Researcher: The target is an XRE family transcriptional regulator from Burkholderiales: MTANTTLRNRFGARVRELRKAQTGLSQEAFADKCGFVRSYMGKIETGKANPSLDSIQTIADALGVPVKTLFEEDGAEGAPSVQD

The starting nanobody, numbered sequentially, is: DVQLVESGGGSVQAGGSLRLSCAASGRTSSIYEMAWFRQAPGKEREFVVAIDRKDGFTSYADSVKGRFTISVDNAKDTVYLQMNSLKPEDTAVYYCAAVLGSGEFASHYDYWGLGTQVTVSS

Predicted complex (target, then binder):
């Protein structure tokens, strides 16, 4: 079976992307920063985990970004943005 | 409590292979994750690989991906580290470590072995 894109896969890829861009830390060093078990961090980034809301908030805090940034992909997102 | 005993260390030429073992004893049912770390003389201890004991998920440091493989034998409470294509920079004392618990968070590895020496000659 070919890999499917799911929320977990998109979230994991986004976390990996932001970890590298925002911190430059290795996956295991970032897991330490978050207080995560290292295998759990690996599962998150590969879409094999269903992270809790607490884990999501912890990741956002460690990256220095709002939670919403973890769910947005760079590049063409489709819908126009409206500034309020 | 938990005791971890490493074995299988030794000396090999660059390009060679070694297989390390880490046998756990005691309250092994509480172990969530087992990992290998290494420390070369004068350097800080470095993460190598971790494995979730329940589902076998593995996380490798970039420096060893494709060369090292971790596996677990839950019946023997033992993890193995197959080390292929060894390089002189892999020379270090290799330590086995364990995290107890059942959740997403851990503050540190709770138990450590005494280590086994790996020496890779160029």
């Amino acid at each position: 079976m070919t890999a499917n894109t799911t929320l977990r896969n998109r979230f994991g890829a986004r976390v990996r992307e932001l970890r590298k861009a925002q911190t430059g830390l290795s996956q295991e060093a970032f897991a330490d920063k978050c207080g995560f078990v290292r295998s759990y961090m690996g599962k998150i980034e590969t879409g094999k985990a269903n992270p809790s809301l607490d884990s999501i908030q912890t990741i956002a805090d460690a990256l220095g970004v709002p939670v919403k940034t973890l769910f947005e992909e760079d590049g063409a997102e489709g819908a126009p943005s409206v500034q309020d | 409590d938990v005791q971890l005993v490493e074995s299988g260390g030794g000396s090999v030429q660059a390009g060679g292979s070694l297989r390390l073992s880490c046998a756990a004893s005691g309250r092994t049912s509480s172990i969530y994750e087992m990992a290998w770390f290494r420390q070369a003389p004068g350097k800080e201890r470095e993460f190598v690989v971790a494995i979730d004991r329940k589902d076998g998920f593995t996380s490798y440091a970039d420096s060893v991906k494709g060369r090292f493989t971790i596996s677990v034998d839950n019946a023997k409470d033992t993890v193995y580290l197959q080390m292929n294509s060894l390089k002189p920079e892999d020379t270090a004392v290799y330590y086995c470590a364990a995290v107890l618990g059942s959740g997403e968070f851990a503050s540190h590895y709770d138990y450590w072995g005494l280590g086994t020496q790996v020496t890779v000659s160029s």

Modeller: All structures and binding effects here are computed predictions, not laboratory measurements.

Researcher: Is the binder mutant Lys54 to Arg with Val99 to Tyr better, worse or a tie?

Modeller: A predicted tie, so the starting design remains the parent. Tyr99 rests against target Val37, which valine only grazed, but brings no net gain here. Neither residue at binder position 54 makes steady contact.

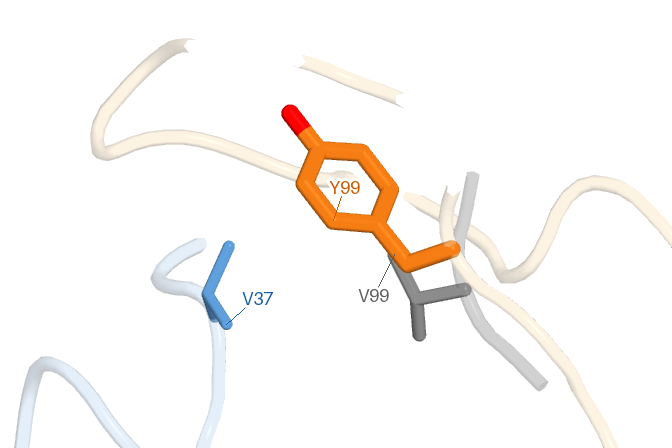
Val99 to Tyr beside target Val37, with the old side chain gray, the new orange and the target blue. Only one of the repeated predictions is pictured each time, with dashes for its possible hydrogen bonds; the text goes by what most predictions agree on, which may be fewer bonds.

Researcher: What's the verdict on Ser59 to Tyr with Glu104 to Leu?

Modeller: Unfavorable: far weaker predicted binding, with no reliable pose. Glu104 hydrogen-bonds to target Tyr40, Ser52 and Ser55, which leucine's side chain cannot do. Tyrosine may also crowd the spot near target Arg38.

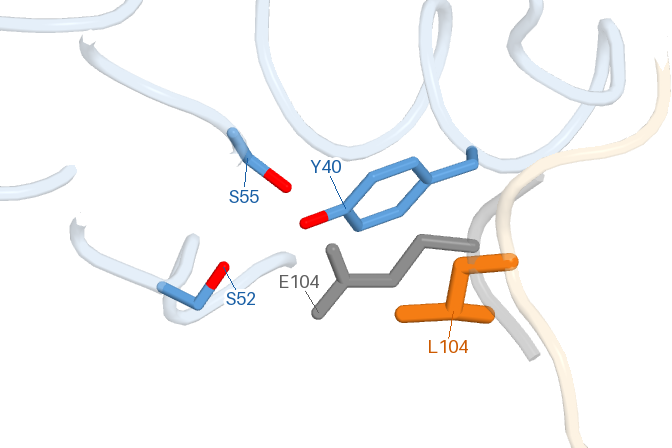
Glu104 to Leu, with target Tyr40, Ser52 and Ser55.

Researcher: Does Glu33 to Gln with Asp52 to His hold the target more firmly?

Modeller: No, far less firmly in the prediction, and the pose is uncertain. Glu33 hydrogen-bonds to target Ser39 and Asp52 forms a salt bridge with target Lys43, so removing both negative charges plausibly loosens two anchors.

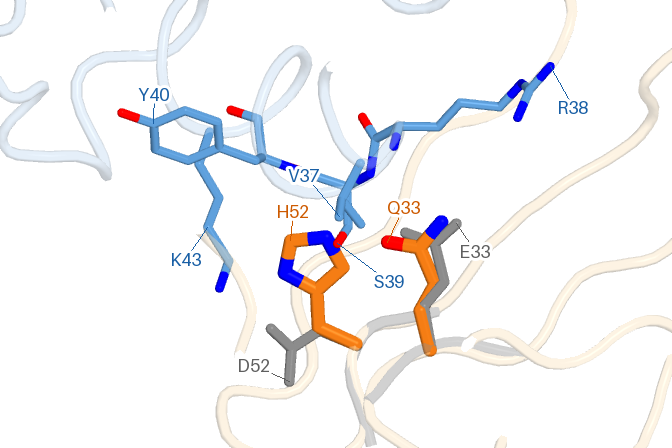
Glu33 to Gln and Asp52 to His laid onto the parent's pose, with target Ser39 and Lys43.

Researcher: Is Glu33 to Asp with Phe105 to Tyr likely to harm binding?

Modeller: Yes, harm is predicted, with no dependable pose. The shorter aspartate may fail to reach target Ser39, while tyrosine keeps the ring that meets target Phe36.

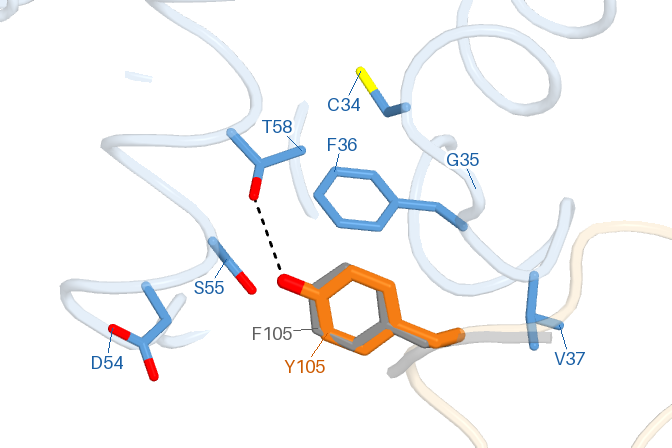
Phe105 to Tyr, with target Phe36, Ser55 and Thr58.

Researcher: How would you tag Glu33 to Asn with Ser59 to Asp?

Modeller: Predicted worse, and the placement is unclear. Asparagine lacks glutamate's reach and charge, which may cost the bonds to target Ser39, though Asp59 could also contribute.

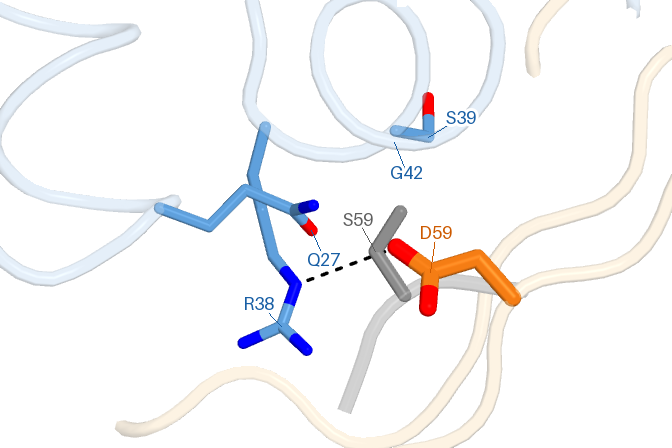
Ser59 to Asp, with target Gln27, Arg38, Ser39 and Gly42.

Researcher: What's the verdict on Phe57 to Tyr with Gly103 to Val?

Modeller: Unfavorable: weaker modelled binding, without a trustworthy pose. Phe57 lies against target Ser39, Gly42, Lys43 and Lys48, where a hydroxyl may not fit. Replacing glycine could also strain the binder's CDR3 loop near target Val37.

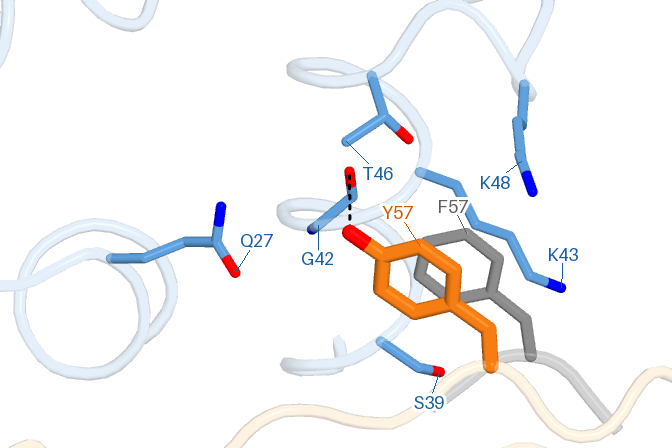
Phe57 to Tyr, with target Ser39, Gly42, Lys43 and Lys48.

Researcher: Does Ser59 to Val with Phe105 to Tyr bind more firmly than the parent?

Modeller: Yes, more firmly by prediction, and both edits carry forward. Val59 settles against target Arg38 and Ser39, which serine only brushed. Tyr105 keeps the contact with target Phe36 and adds a hydrogen bond to target Thr58. Either could help, and Asp33 now looks the likelier cause of the earlier loss with Tyr105.

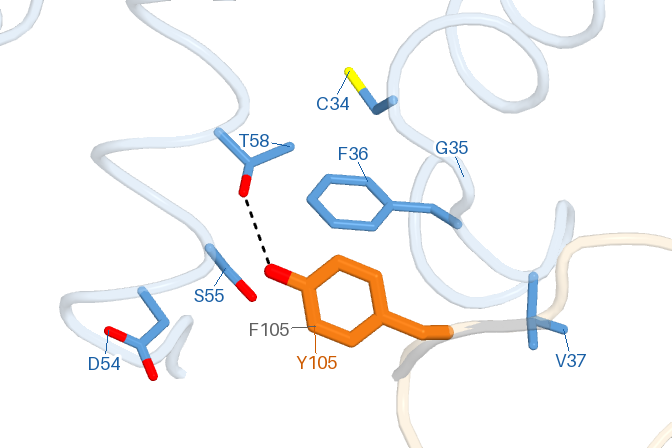
Phe105 to Tyr, with target Phe36, Ser55 and Thr58.

Researcher: Is Lys54 to Glu with Phe57 to Ser likely to hurt?

Modeller: Yes, it is predicted to hurt. Ser57 reaches only target Lys43, giving up the ring's broad contact, and Val59 shifts toward target Gln27 and Glu28. Binder position 54 still has no steady partner, so the missing ring is the more visible explanation.

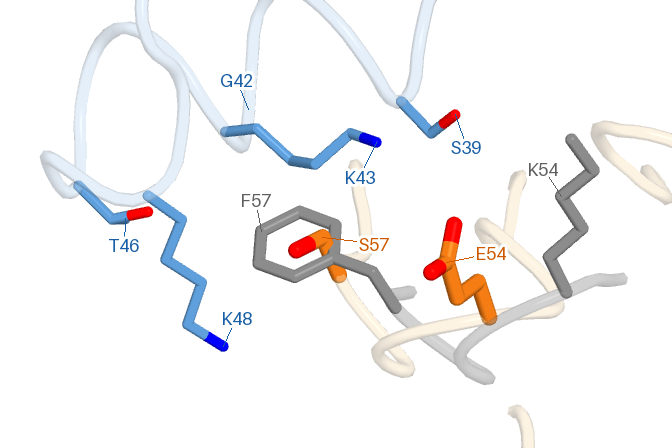
Phe57 to Ser and Lys54 to Glu, with target Gly42, Lys43 and Lys48.

Researcher: Better, worse or a tie for Val99 to Tyr with Gly103 to Ser?

Modeller: Far better as modelled, and this becomes the parent. Tyr99 reaches target Val37, where valine had no steady contact, while Ser103 only skims it, as glycine did. Binder Ala106 gains a backbone hydrogen bond with target Val37, and Tyr105 now bonds to target Ser55. Since Tyr99 appeared in the earlier tie, any benefit from it may depend on the accompanying residues.

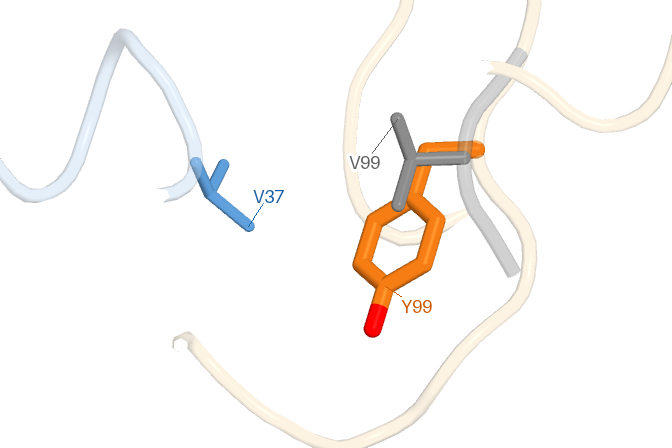
Val99 to Tyr, with target Val37.

Researcher: What's the verdict on Asp52 to Leu with Tyr105 to Ala?

Modeller: Unfavorable: far weaker computed binding, and no settled pose. Leucine cannot form the salt bridge with target Lys43, and alanine probably gives up the contacts with target Phe36 and Ser55.

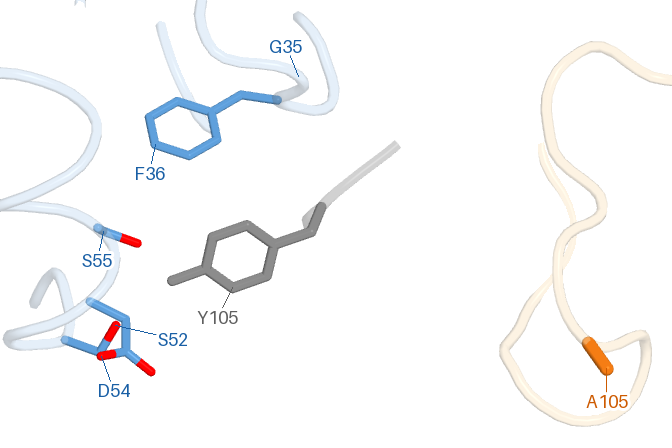
Tyr105 to Ala laid onto the parent's pose, with target Phe36 and Ser55.

Researcher: Does Asp52 to Ser with Tyr105 to Phe tighten the hold?

Modeller: No, the predicted hold is far looser. The salt bridge to target Lys43 goes, as do the bonds to target Ser55 and those from binder Ser107. Phe105 still meets target Phe36, as at the start, so I suspect the lost charge more.

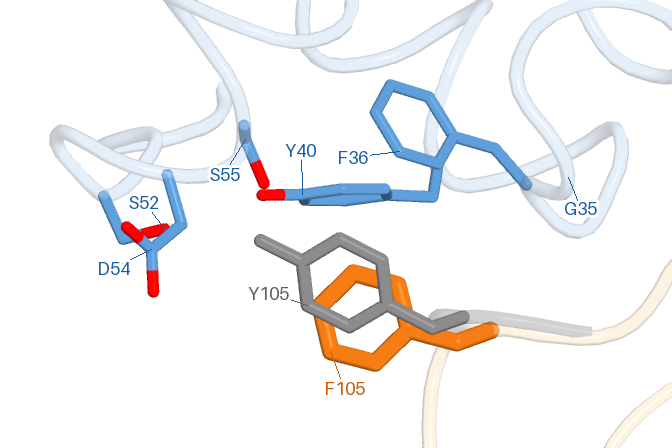
Tyr105 to Phe, with target Phe36 and Ser55.

Researcher: Is Glu104 to Ile with Ser107 to Gln likely to be harmful?

Modeller: Yes, weaker binding is expected. Ile104 keeps the backbone bond with target Val37 and the contact with target Tyr40. Gln107, however, loses serine's hold on target Asp32, Gly35 and Arg38, and binder Tyr105 and Ala106 lose hydrogen bonds too, suggesting a shifted loop.

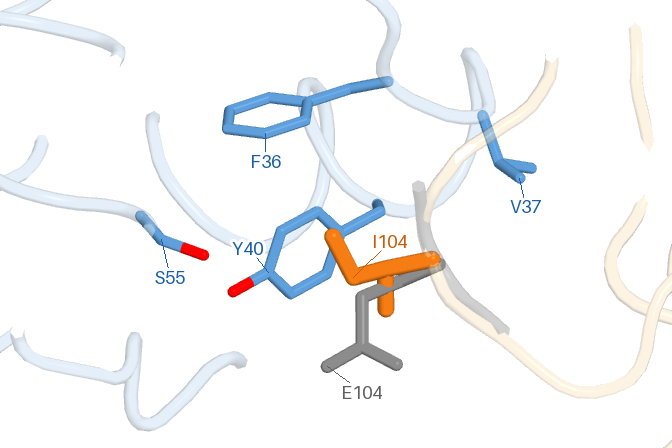
Glu104 to Ile, with target Phe36, Val37, Tyr40 and Ser55.

Researcher: How would you tag Lys54 to Ser with His108 to Lys?

Modeller: Predicted far worse. Neither position has steady target contact before or after, so direct contacts don't explain it. Binder Ser107 does let go of target Asp32 and Gly35, perhaps disturbed by its new neighbor.

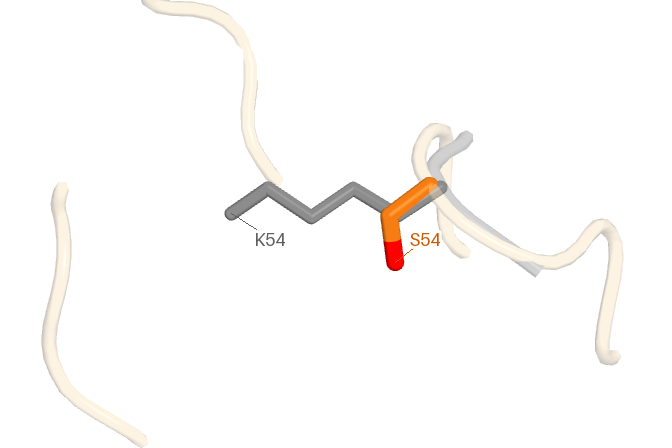
Lys54 to Ser, with no target residue close enough to draw.

Researcher: What's the verdict on Phe57 to Ser with Ser107 to Arg?

Modeller: Unfavorable: far weaker predicted binding. Ser57 loses the ring's contacts with target Gly42 and Lys48. Arg107 lies against target Asp32 but forms no salt bridge and lacks serine's hydrogen bonds. Both losses may count.

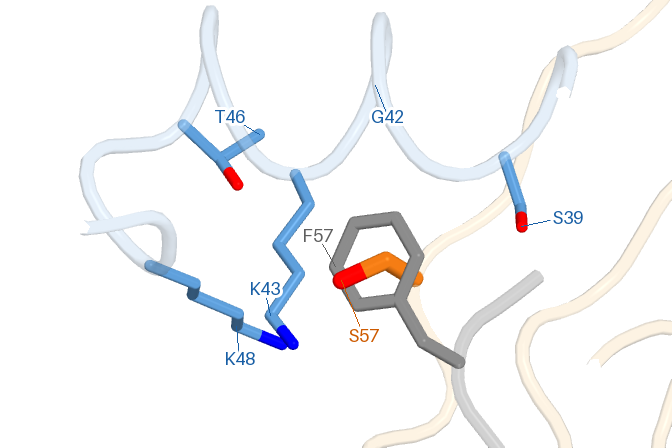
Phe57 to Ser, with target Gly42, Lys43 and Lys48.

Researcher: Does Lys54 to Arg with Tyr105 to Leu bind more firmly?

Modeller: Yes, more firmly as computed, and both edits are kept. Leu105 retains the contact with target Phe36 without the bonds to target Ser55, and binder Tyr109 gains packing against target Arg38. Arg54 brings a like charge near target Lys43, normally a penalty. Leucine may simply fit better, but the contacts don't fully explain the gain.

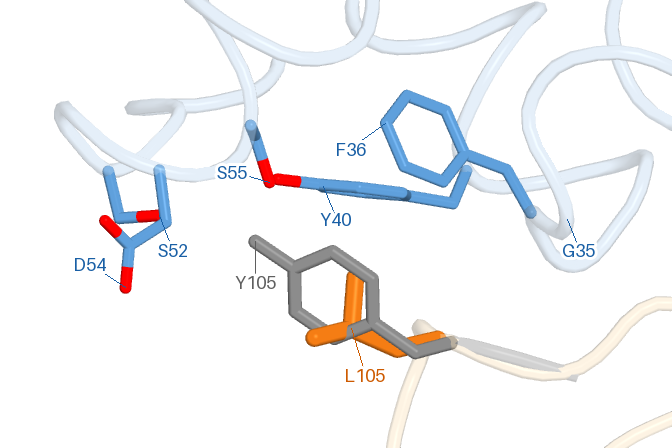
Tyr105 to Leu, with target Phe36 and Ser55.

Researcher: Is Val59 to Pro with Tyr109 to Phe likely to do harm?

Modeller: Yes, severe harm is predicted, with no reliable pose. Both parent residues lean on target Arg38. Proline may distort the binder's strand, and phenylalanine lacks the hydroxyl that could bond to that arginine.

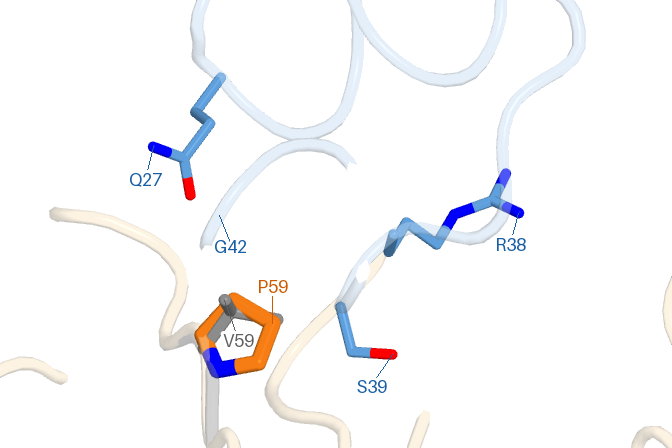
Val59 to Pro laid onto the parent's pose, with target Arg38 and Ser39.

Researcher: Better, worse or a tie for Tyr32 to Val with Leu105 to Gly?

Modeller: Far worse by prediction, with the pose unresolved. Tyr32 covers target Val37 and Leu105 covers target Phe36, so shrinking both probably leaves this hydrophobic patch poorly buried.

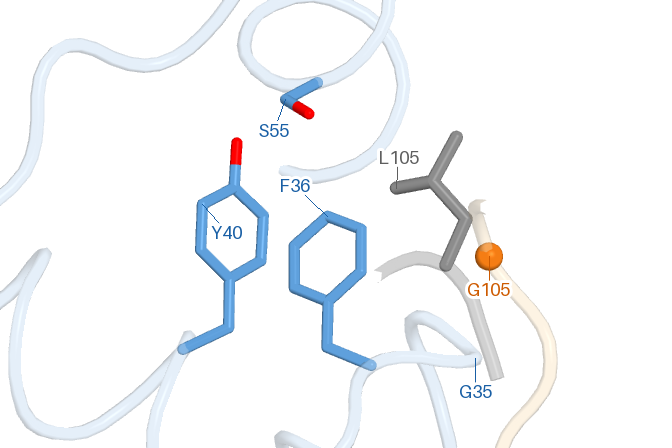
Leu105 to Gly, with target Gly35, Phe36, Tyr40 and Ser55.

Researcher: What's the verdict on Phe57 to Leu with Tyr109 to Ala?

Modeller: Unfavorable: far weaker modelled binding, and uncertain placement. Leucine may not match the flat ring against target Gly42, Lys43 and Lys48, and alanine is probably too short to reach target Arg38.

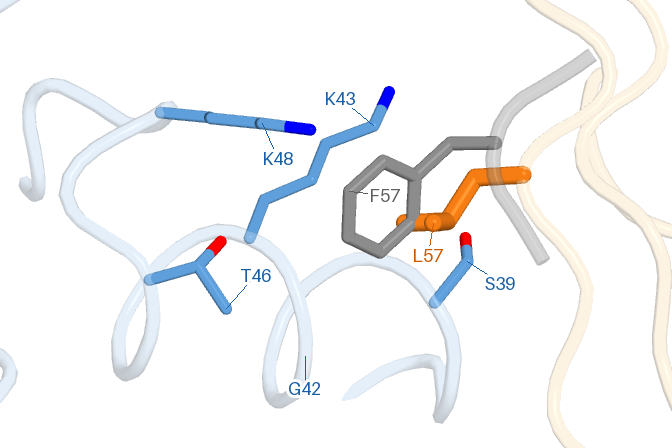
Phe57 to Leu, with target Gly42, Lys43 and Lys48.

Researcher: Which design is best overall?

Modeller: The one carrying Lys54 to Arg, Ser59 to Val, Val99 to Tyr, Gly103 to Ser and Phe105 to Leu. It has a confident modelled interface and is predicted to bind far better than the start: DVQLVESGGGSVQAGGSLRLSCAASGRTSSIYEMAWFRQAPGKEREFVVAIDRRDGFTVYADSVKGRFTISVDNAKDTVYLQMNSLKPEDTAVYYCAAYLGSSELASHYDYWGLGTQVTVSS

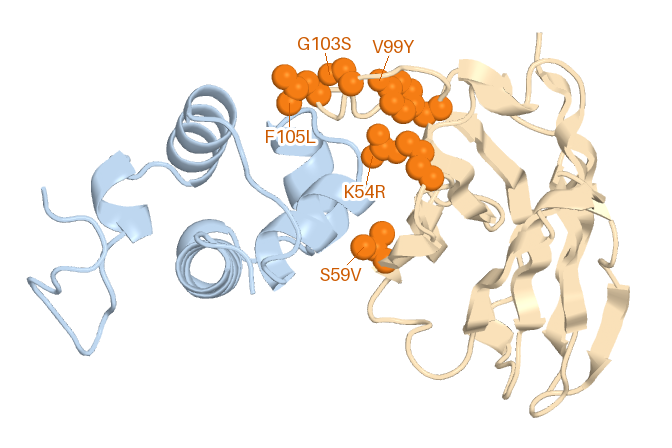
The final complex, with the target pale blue, the binder pale orange and side chains differing from the start as orange spheres.

Researcher: What does this target want from a binder?

Modeller: The predictions favor hydrophobic cover for target Phe36 and Val37, supplied by binder Leu105, Tyr32 and Tyr99. They favor acidic side chains nearby: Glu33 for target Ser39, and Asp52 and the untested Asp55 for target Lys43. Binder Phe57 provides a flat ring over target Gly42, while binder Phe47, Val59 and Tyr109 surround target Arg38. In CDR3, the backbone at 104 and 106 pairs with target Val37 and Gly35, and a small, polar Ser107 suits target Asp32.

They disfavor shortening or neutralizing binder Glu33, neutralizing Asp52, replacing Phe57, enlarging Ser107, putting proline at 59 or cutting 105 down to alanine or glycine. Because the edits come in pairs, each single-position preference remains an inference.